A binder at this site faced a problem of mixed chemistry. Across a surface of helices, strands and loops, greasy side chains lay among charged groups, amides and backbone. Covering the greasy parts releases water and pays off, but any polar group buried along the way needs a new partner. The target was methylated-DNA--[protein]-cysteine S-methyltransferase from Sphingomonas, a DNA repair enzyme, and the binder was a helical miniprotein of 91 residues.

Here is the target sequence: MYALDHASIATPIGTVQVAALGDAIASITIETGQPVSRGTSDAVRRAAIQIEQWFVGERDEFDLPLVPLDSDRGTALRHGIMMIGYGDIMSYGALAQKIGSGPRAVGQACARNPLPIIVPCHRVVNASGALGAYSGGGGSVTKQWLLAHEQRHRSQPSDRLL

And here is the starting binder: MTPEELEKRKIEVYHEMAPFAWAVLYAFLDQLPTKKGKRASLAVLLKFLDEGREKVAELKSDEELEAYKAEFMAGIEQAMKELAEEFKRMQ

Co-folded model of the target and the binder:
């Protein structure tokens, strides 16, 4: 029997579970067929709201404290991934070059990413344009959905000033 | 049906309702493309999901669950249609 500081959110890609450690977000899991539950802490409730806003296309950036990683290298990799903008993509090699790392290290950071969606590893793809693997939810199908979602909302004409 | 079977059915019914509600929102999204429209559509969705979760928890039979599911699905479609029509009139 485990704590009830998780929130579970129904989304188009399945149930998104959010866990917090104190006031920081510790993990996100994308599953199907899981019970939906209200979160009890302010941290998970705030995260749930922002995730829902993201799925409807209202939000393109997150404002949530994240549990820090325990190494400078992991932190740099996470930061690099987070700098890829909404609706943009970057190859494993290009990102690695930008942050002074290697493409295998970038790939491992994506594969082990505890915070999918918030840390947007779905935006990192092969140089060929092939999506590559995705550790969340339904694998590459989920990654494809997330990318298509961002393209749809990025191109909406009503978000232009004119 | 046993209490365990009823609880399993409640979970199943909600997992049919919630993805349907999101699919309905997405079907109307082109008619609500502004940030204000997206915010309004999410507010409708969240109201339906909250009320649906609470209602499903109260029900005592599969017949009640199925009847409510149908009511919920028709209701969210109508609510999104009305919202889209309202935004069209404001333009």
């Amino acid at each position: 029997m485990y704590a009830l500081d998780h929130a579970s959110i129904a989304t188009p890609i399945g149930t998104v579970q959010v866990a917090a450690l104190g006031d920081a977000i510790a993990s996100i899991t994308i599953e199907t067929g899981q019970p939906v539950s209200r979160g009890t802490s302010d941290a998970v409730r705030r995260a749930a709201i922002q995730i829902e806003q993201w799925f409807v296309g209202e939000r393109d950036e997150f404002d949530l404290p994240l549990v820090p990683l325990d190494s400078d290298r992991g932190t740099a990799l996470r930061h690099g991934i987070m700098m890829i903008g909404y609706g943009d993509i970057m190859s494993y090699g290009a990102l690695a070059q930008k942050i002074g790392s290697g493409p295998r290290a970038v790939g491992q950071a994506c594969a082990r990413n505890p915070l999918p969606i918030i840390v947007p590893c779905h935006r990192v793809v092969n140089a060929s344009g092939a999506l590559g693997a995705y550790s969340g939810g339904g694998g590459s199908v989920t990654k494809q959905w997330l990318l298509a979602h961002e393209q749809r909302h990025r191109s909406q004409p009503s978000d232009r000033l004119l | 049906m046993t209490p365990e079977e009823l609880e399993k059915r409640k979970i199943e019914v909600y997992h049919e309702m919630a993805p349907f509600a999101w699919a309905v929102l997405y079907a109307f999204l082109d008619q609500l493309p502004t940030k204000k429209g997206k915010r309004a559509s999410l507010a409708v969705l969240l109201k339906f999901l909250d009320e649906g979760r609470e209602k499903v928890a109260e029900l005592k039979s599969d017949e009640e669950l199925e009847a409510y599911k149908a009511e919920f699905m028709a209701g969210i479609e109508q609510a999104m249609k009305e919202l889209a029509e309202e935004f069209k009139r404001m333009q």

Every structure and binding effect we discuss was computed, and none was measured. Each round put a mutation into the best design so far, which we call the parent.

We began with L42→A, in the binder's second helix. The starting design had no reliable placement on the target, so the leucine had no contacts we could assign. The variant's affinity probably sank below the parent's. It had no reliable placement either. Alanine offers less greasy surface than leucine, which may have mattered, but we had no interface in which to check.

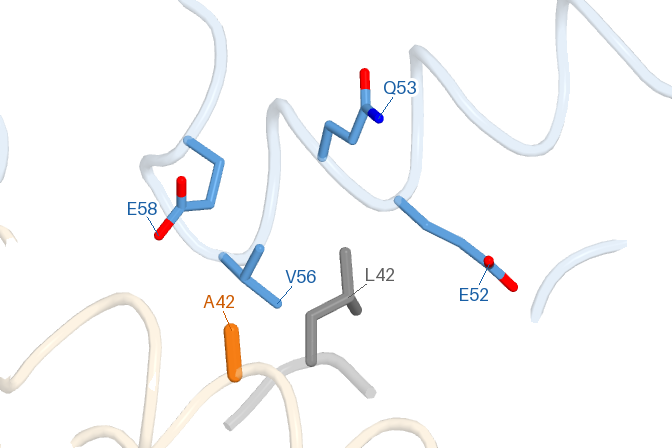
L42→A near target E52, Q53, V56 and E58, with the old side chain gray, the new one orange and target residues blue, as in all the close-ups. Each close-up shows one of several predicted models, with close polar atoms joined by dashes; some don't hold up in repeat predictions, and the text doesn't count them.

Round two tried E54→D in the same helix, again with the old residue's partners unknown. Carrying this mutation, the binder was predicted to attach about as firmly as before, and the parent stayed. D54 made no lasting contact with the target, so shortening the side chain while keeping its charge presumably changed little.

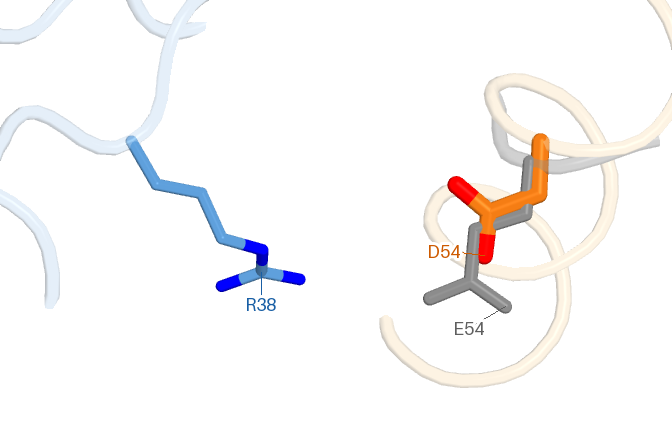
E54→D, shown with target R38.

Next came R39→K, also in the second helix of the still unplaced parent. For this variant we expected weaker binding. Its position on the target remained uncertain. Lysine keeps the positive charge with a different shape and fewer hydrogen-bond donors, but no contacts were available to explain the loss.

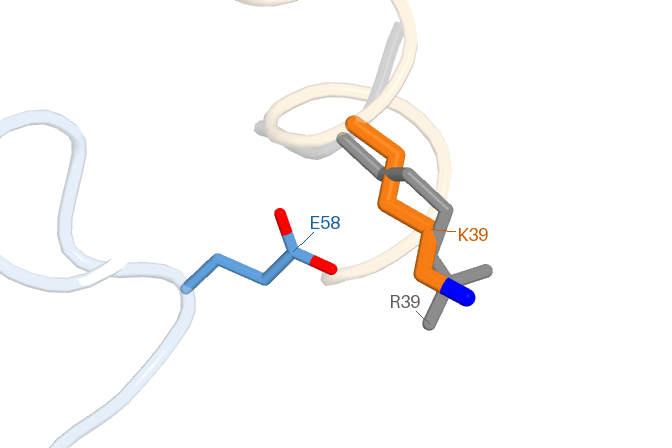
R39→K, shown with target E58.

Round four moved one position back, to K38→W, where the lysine likewise had no known partners. The mutation likely disfavored complex formation. Again no trustworthy complex emerged. Perhaps a broad, rigid ring was a poor substitute for a slender, charged chain.

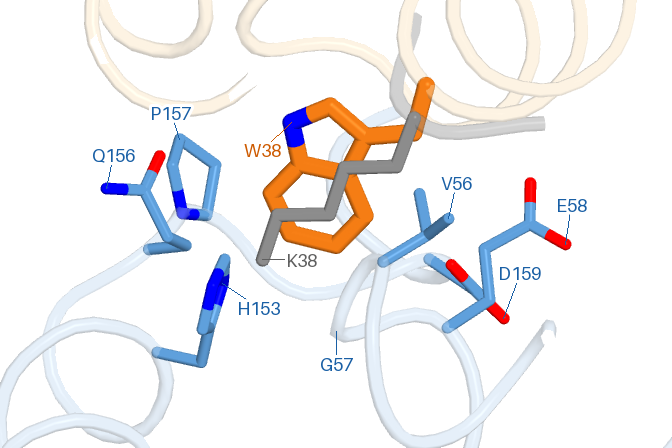
K38→W, with target residues including V56, G57, E58 and H153.

Round five took us to the binder's first helix with W22→Y, at a tryptophan whose contacts were also undefined. With tyrosine there, the binder was predicted to grip the target worse. The placement stayed doubtful, so we could only guess that the larger ring, or its NH group, offered something that tyrosine did not.

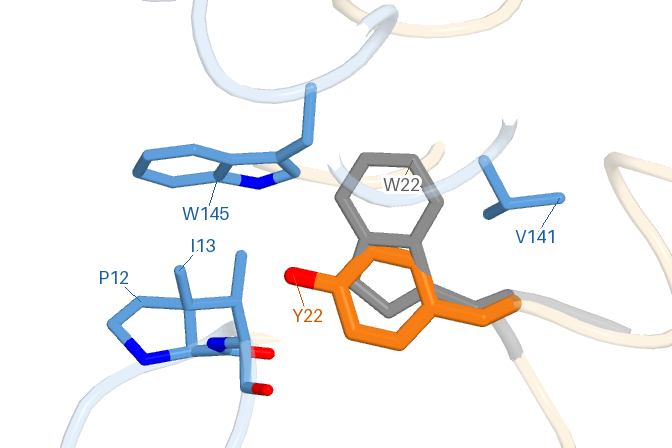
W22→Y with target P12, I13, V141 and W145, the old binder laid onto the new pose.

Round six tried Y14→F, earlier in that helix, once more without assignable contacts for the old residue. With this mutation, predicted affinity rose, and the variant became the parent. We now had a credible complex, in which F14 rested against target V36. Removing the hydroxyl plausibly helped because a plain ring can lie against valine without stripping water from a polar group.

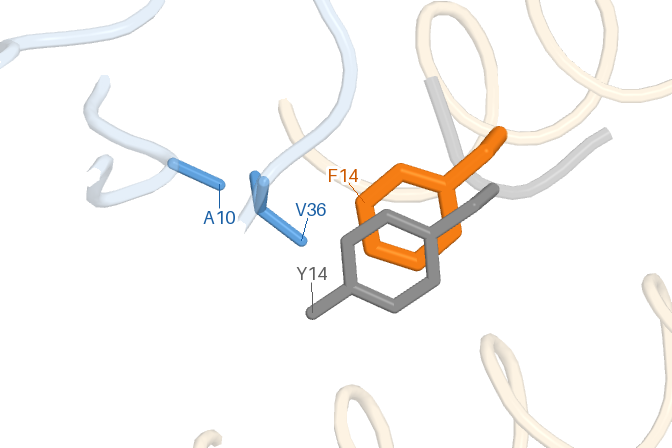
Y14→F, shown with target A10 and V36.

Round seven was K38→Y. In the new parent, the lysine lay along target V56, G57 and E58 and hydrogen-bonded to the backbone of G57. The variant's affinity probably fell far below the parent's. The complex lost its defined arrangement. Both aromatic replacements had now fared poorly, suggesting that this target loop suited a flexible chain with an amine able to reach a backbone carbonyl.

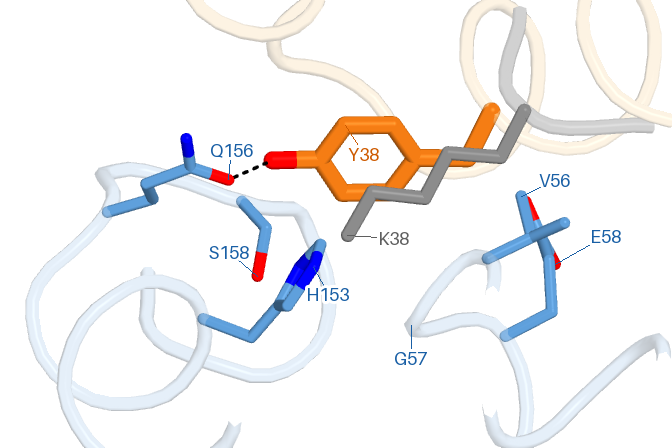
K38→Y, with target residues including V56, G57, E58 and Q156.

Then came Y26→L in the first helix. The tyrosine touched target P12, W145 and H149 and hydrogen-bonded to the backbone of F55. Carrying leucine, the binder was expected to attach with roughly equal firmness, and the mutation was not kept. L26 still met P12 and W145, without the H149 contact or the hydrogen bond. Elsewhere, binder L29 settled against target V56, while binder H15 left target Q34. Nonpolar packing may have made up for what was lost.

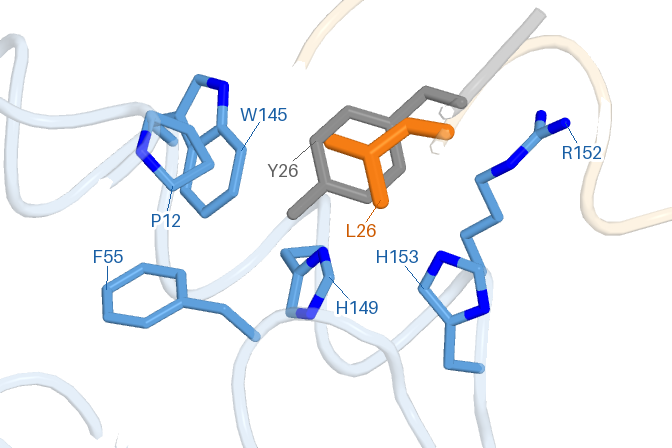
Y26→L, with target residues including P12, F55, W145 and H149.

Round nine tried D30→Q, further along that helix, where the aspartate hydrogen-bonded to target Q156. We expected this variant to bind more weakly than the parent. It could not be placed with confidence. Glutamine can form hydrogen bonds too, so the short reach or negative charge of aspartate may have been what counted.

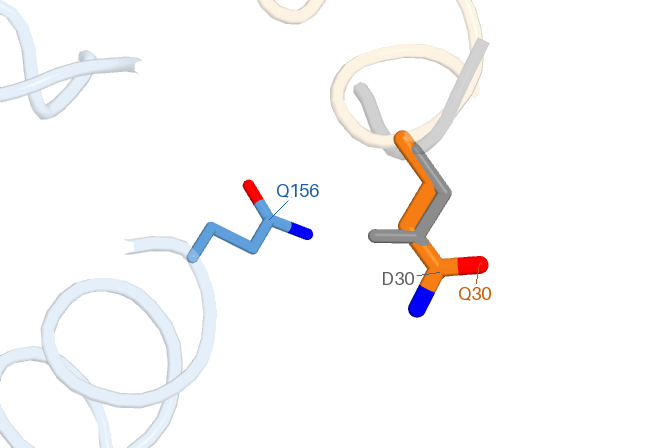
D30→Q, shown with target Q156.

Round ten was R39→N. The arginine now lay against target E58 and formed a salt bridge with it. The mutation likely left complex formation about unaffected, so arginine stayed. N39 still touched E58, and binder K35 took over the salt bridge, while binder H15 lost touch with target Q34. That handover may have cushioned the change. Since lysine at 39 had done worse in the earlier parent, charge alone could not account for this position.

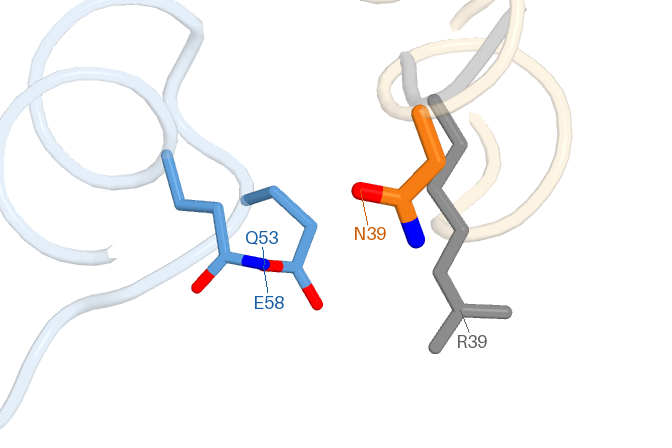
R39→N, shown with target Q53 and E58.

Round eleven tried D30→Y, replacing the aspartate that bonded to target Q156. With tyrosine, the binder was predicted to grip far worse. No dependable complex remained. Both replacements at 30 were longer and uncharged, consistent with a preference for a small acid, though we could not separate size from charge.

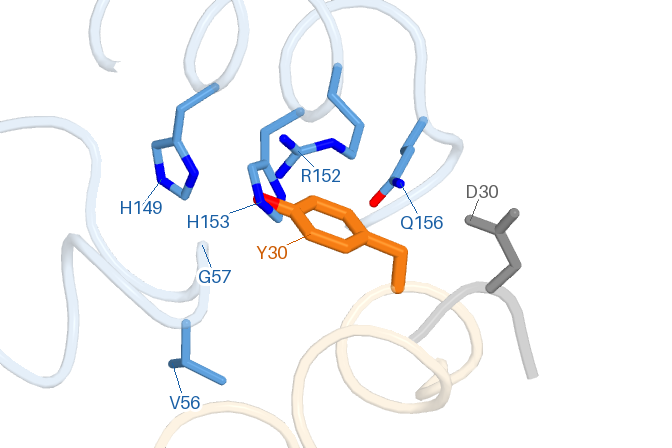
D30→Y laid onto the earlier design's pose, with target residues including H149, R152, H153 and Q156.

Round twelve brought L46→A in the second helix, where the leucine leaned on target E52. With this mutation, computed affinity fell sharply. The binder no longer had a clear position. Glutamate has a nonpolar stem beneath its charge, and leucine probably covered it in a way alanine could not, perhaps while bracing the binder's own helices.

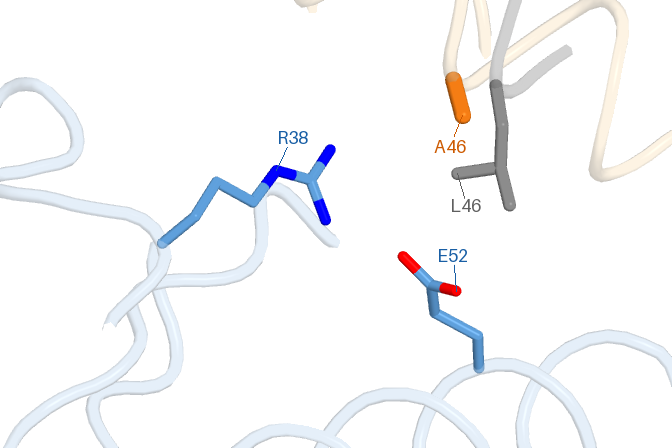
L46→A, shown with target R38 and E52.

Next was L29→H in the first helix, at a leucine that only grazed target V56 and H153. The variant's affinity probably stayed level with the parent's, and we retained leucine. H29 hydrogen-bonded to the backbone of V56, and both bonded to and rested on H153. But binder K38 lost its contact with V56 and its bond to G57. New polar contacts had apparently been traded for existing ones.

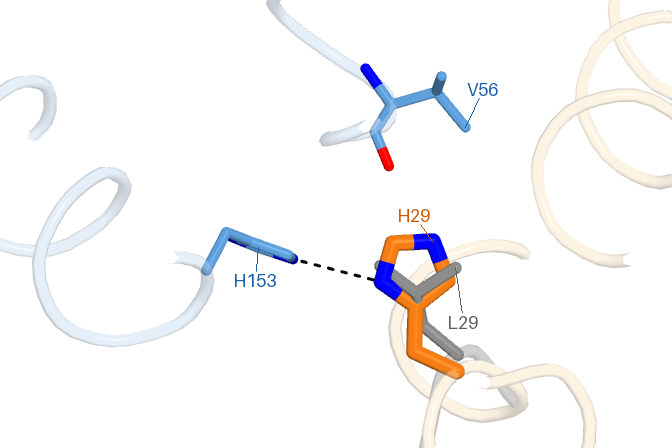
L29→H, shown with target V56 and H153.

Round fourteen tried R53→N in the binder's second helix, where the arginine touched target V36. Carrying asparagine, the binder was predicted to attach more firmly, and this became the parent. N53 still touched V36, and binder H15 came away from target Q34, so no added contact explained the gain. A short, neutral side chain may simply have fitted better, with less positive charge near target R38.

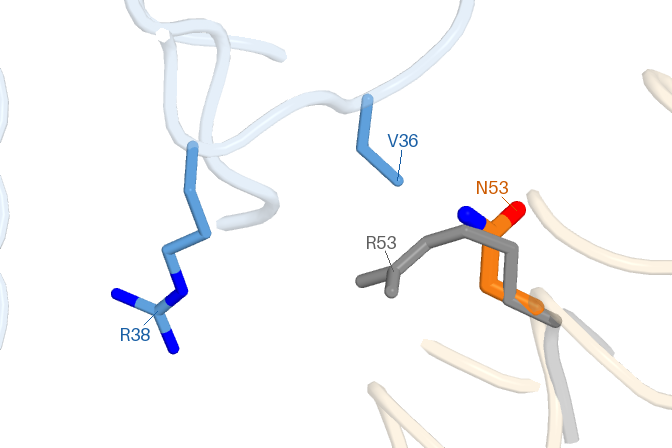
R53→N, shown with target V36 and R38.

Round fifteen was L32→F, in the loop after the binder's first helix, at a leucine with no persistent target contact. For this variant we expected much stronger binding, and it replaced the parent. F32 made no persistent contact either, but binder L29 now packed against target V56. The effect was presumably indirect, with the larger ring steadying the loop and the neighboring helix end.

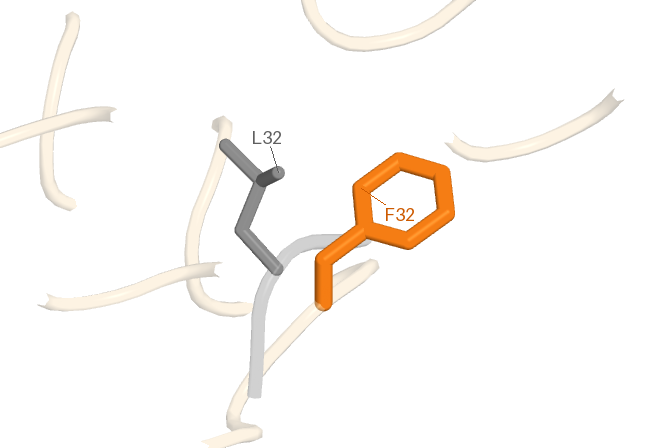
L32→F, with no target residue close enough to be drawn.

Round sixteen tried M80→F in the binder's third helix, where the methionine had no regular contact with the target. The mutation likely favored complex formation, and it was carried forward. F80 also stayed clear of the target, and a salt bridge that the parent had between binder D30 and target R152 disappeared. The contacts did not explain the gain, though a rigid ring might have firmed up the binder's own packing.

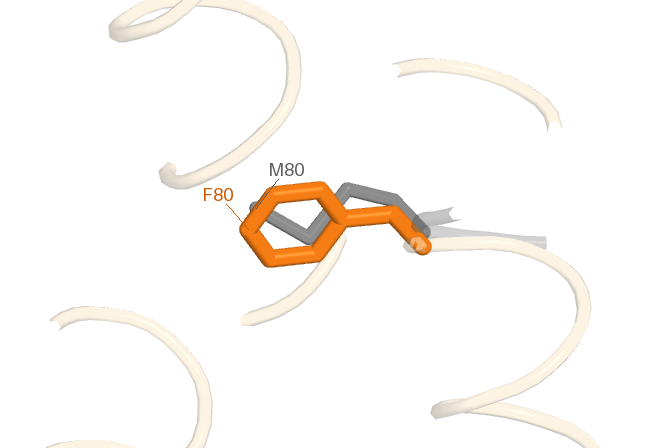
M80→F, with no target residue close enough to be drawn.

Round seventeen was N53→M, at the binder asparagine resting on target V36. With methionine, the binder was predicted to grip far worse, and asparagine stayed. M53 still touched V36, so merely reaching the valine was not enough. Arginine and methionine are both long, and both fared worse than asparagine, which suggested that a compact polar residue suited this spot.

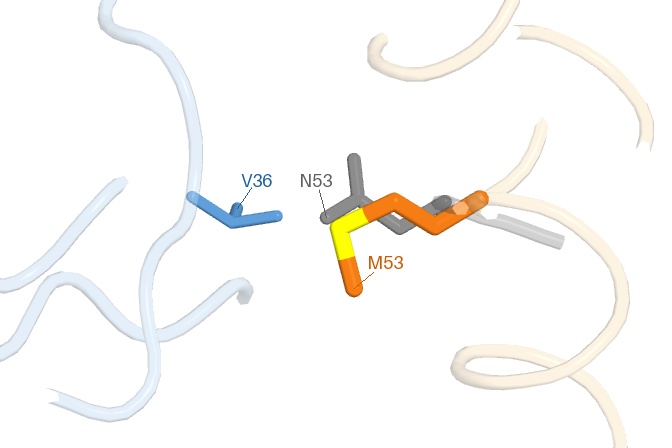
N53→M, shown with target V36.

The best design overall thus carried Y14→F, R53→N, L32→F and M80→F. It had a confidently modelled interface and was predicted to bind far better than the start.

Here is its sequence: MTPEELEKRKIEVFHEMAPFAWAVLYAFLDQFPTKKGKRASLAVLLKFLDEGNEKVAELKSDEELEAYKAEFMAGIEQAFKELAEEFKRMQ

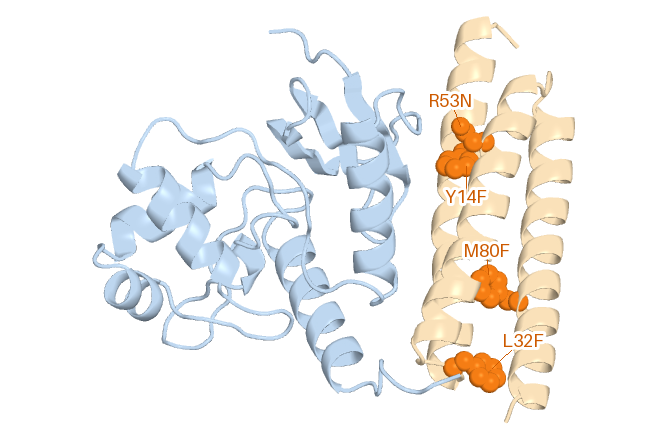
The whole final complex, with the target pale blue, the binder pale orange and the side chains that differ from the start as orange spheres.

So what did this target want? The predictions favored nonpolar cover for its valines, with binder F14 on V36, and binder W22, L25, L29 and L42 around V56. Binder W22 and Y26 also covered target P12 and bonded to the backbone of A10 and F55, respectively, although leucine was tolerated at 26, as was histidine at 29. Binder L42 and L46 lay against target E52, and both fared better than alanine. Binder I11 and H15 met the target loop from G33 to P35, and binder P33 met Q156, but these were never varied.

Among the binder's polar positions, the predictions favored lysine at 38 for the backbone of target G57, a positive partner for target E58, supplied by R39 or perhaps K35, and a compact asparagine at 53. Aspartate was preferred at 30, even though it had no steady contact in the final complex. Away from the target, phenylalanine was favored at 32 and 80. The changes to avoid were aromatic rings at 38, longer neutral residues at 30, long chains at 53, tyrosine at 14 or 22, lysine at 39, and trimming the leucines at 42 and 46.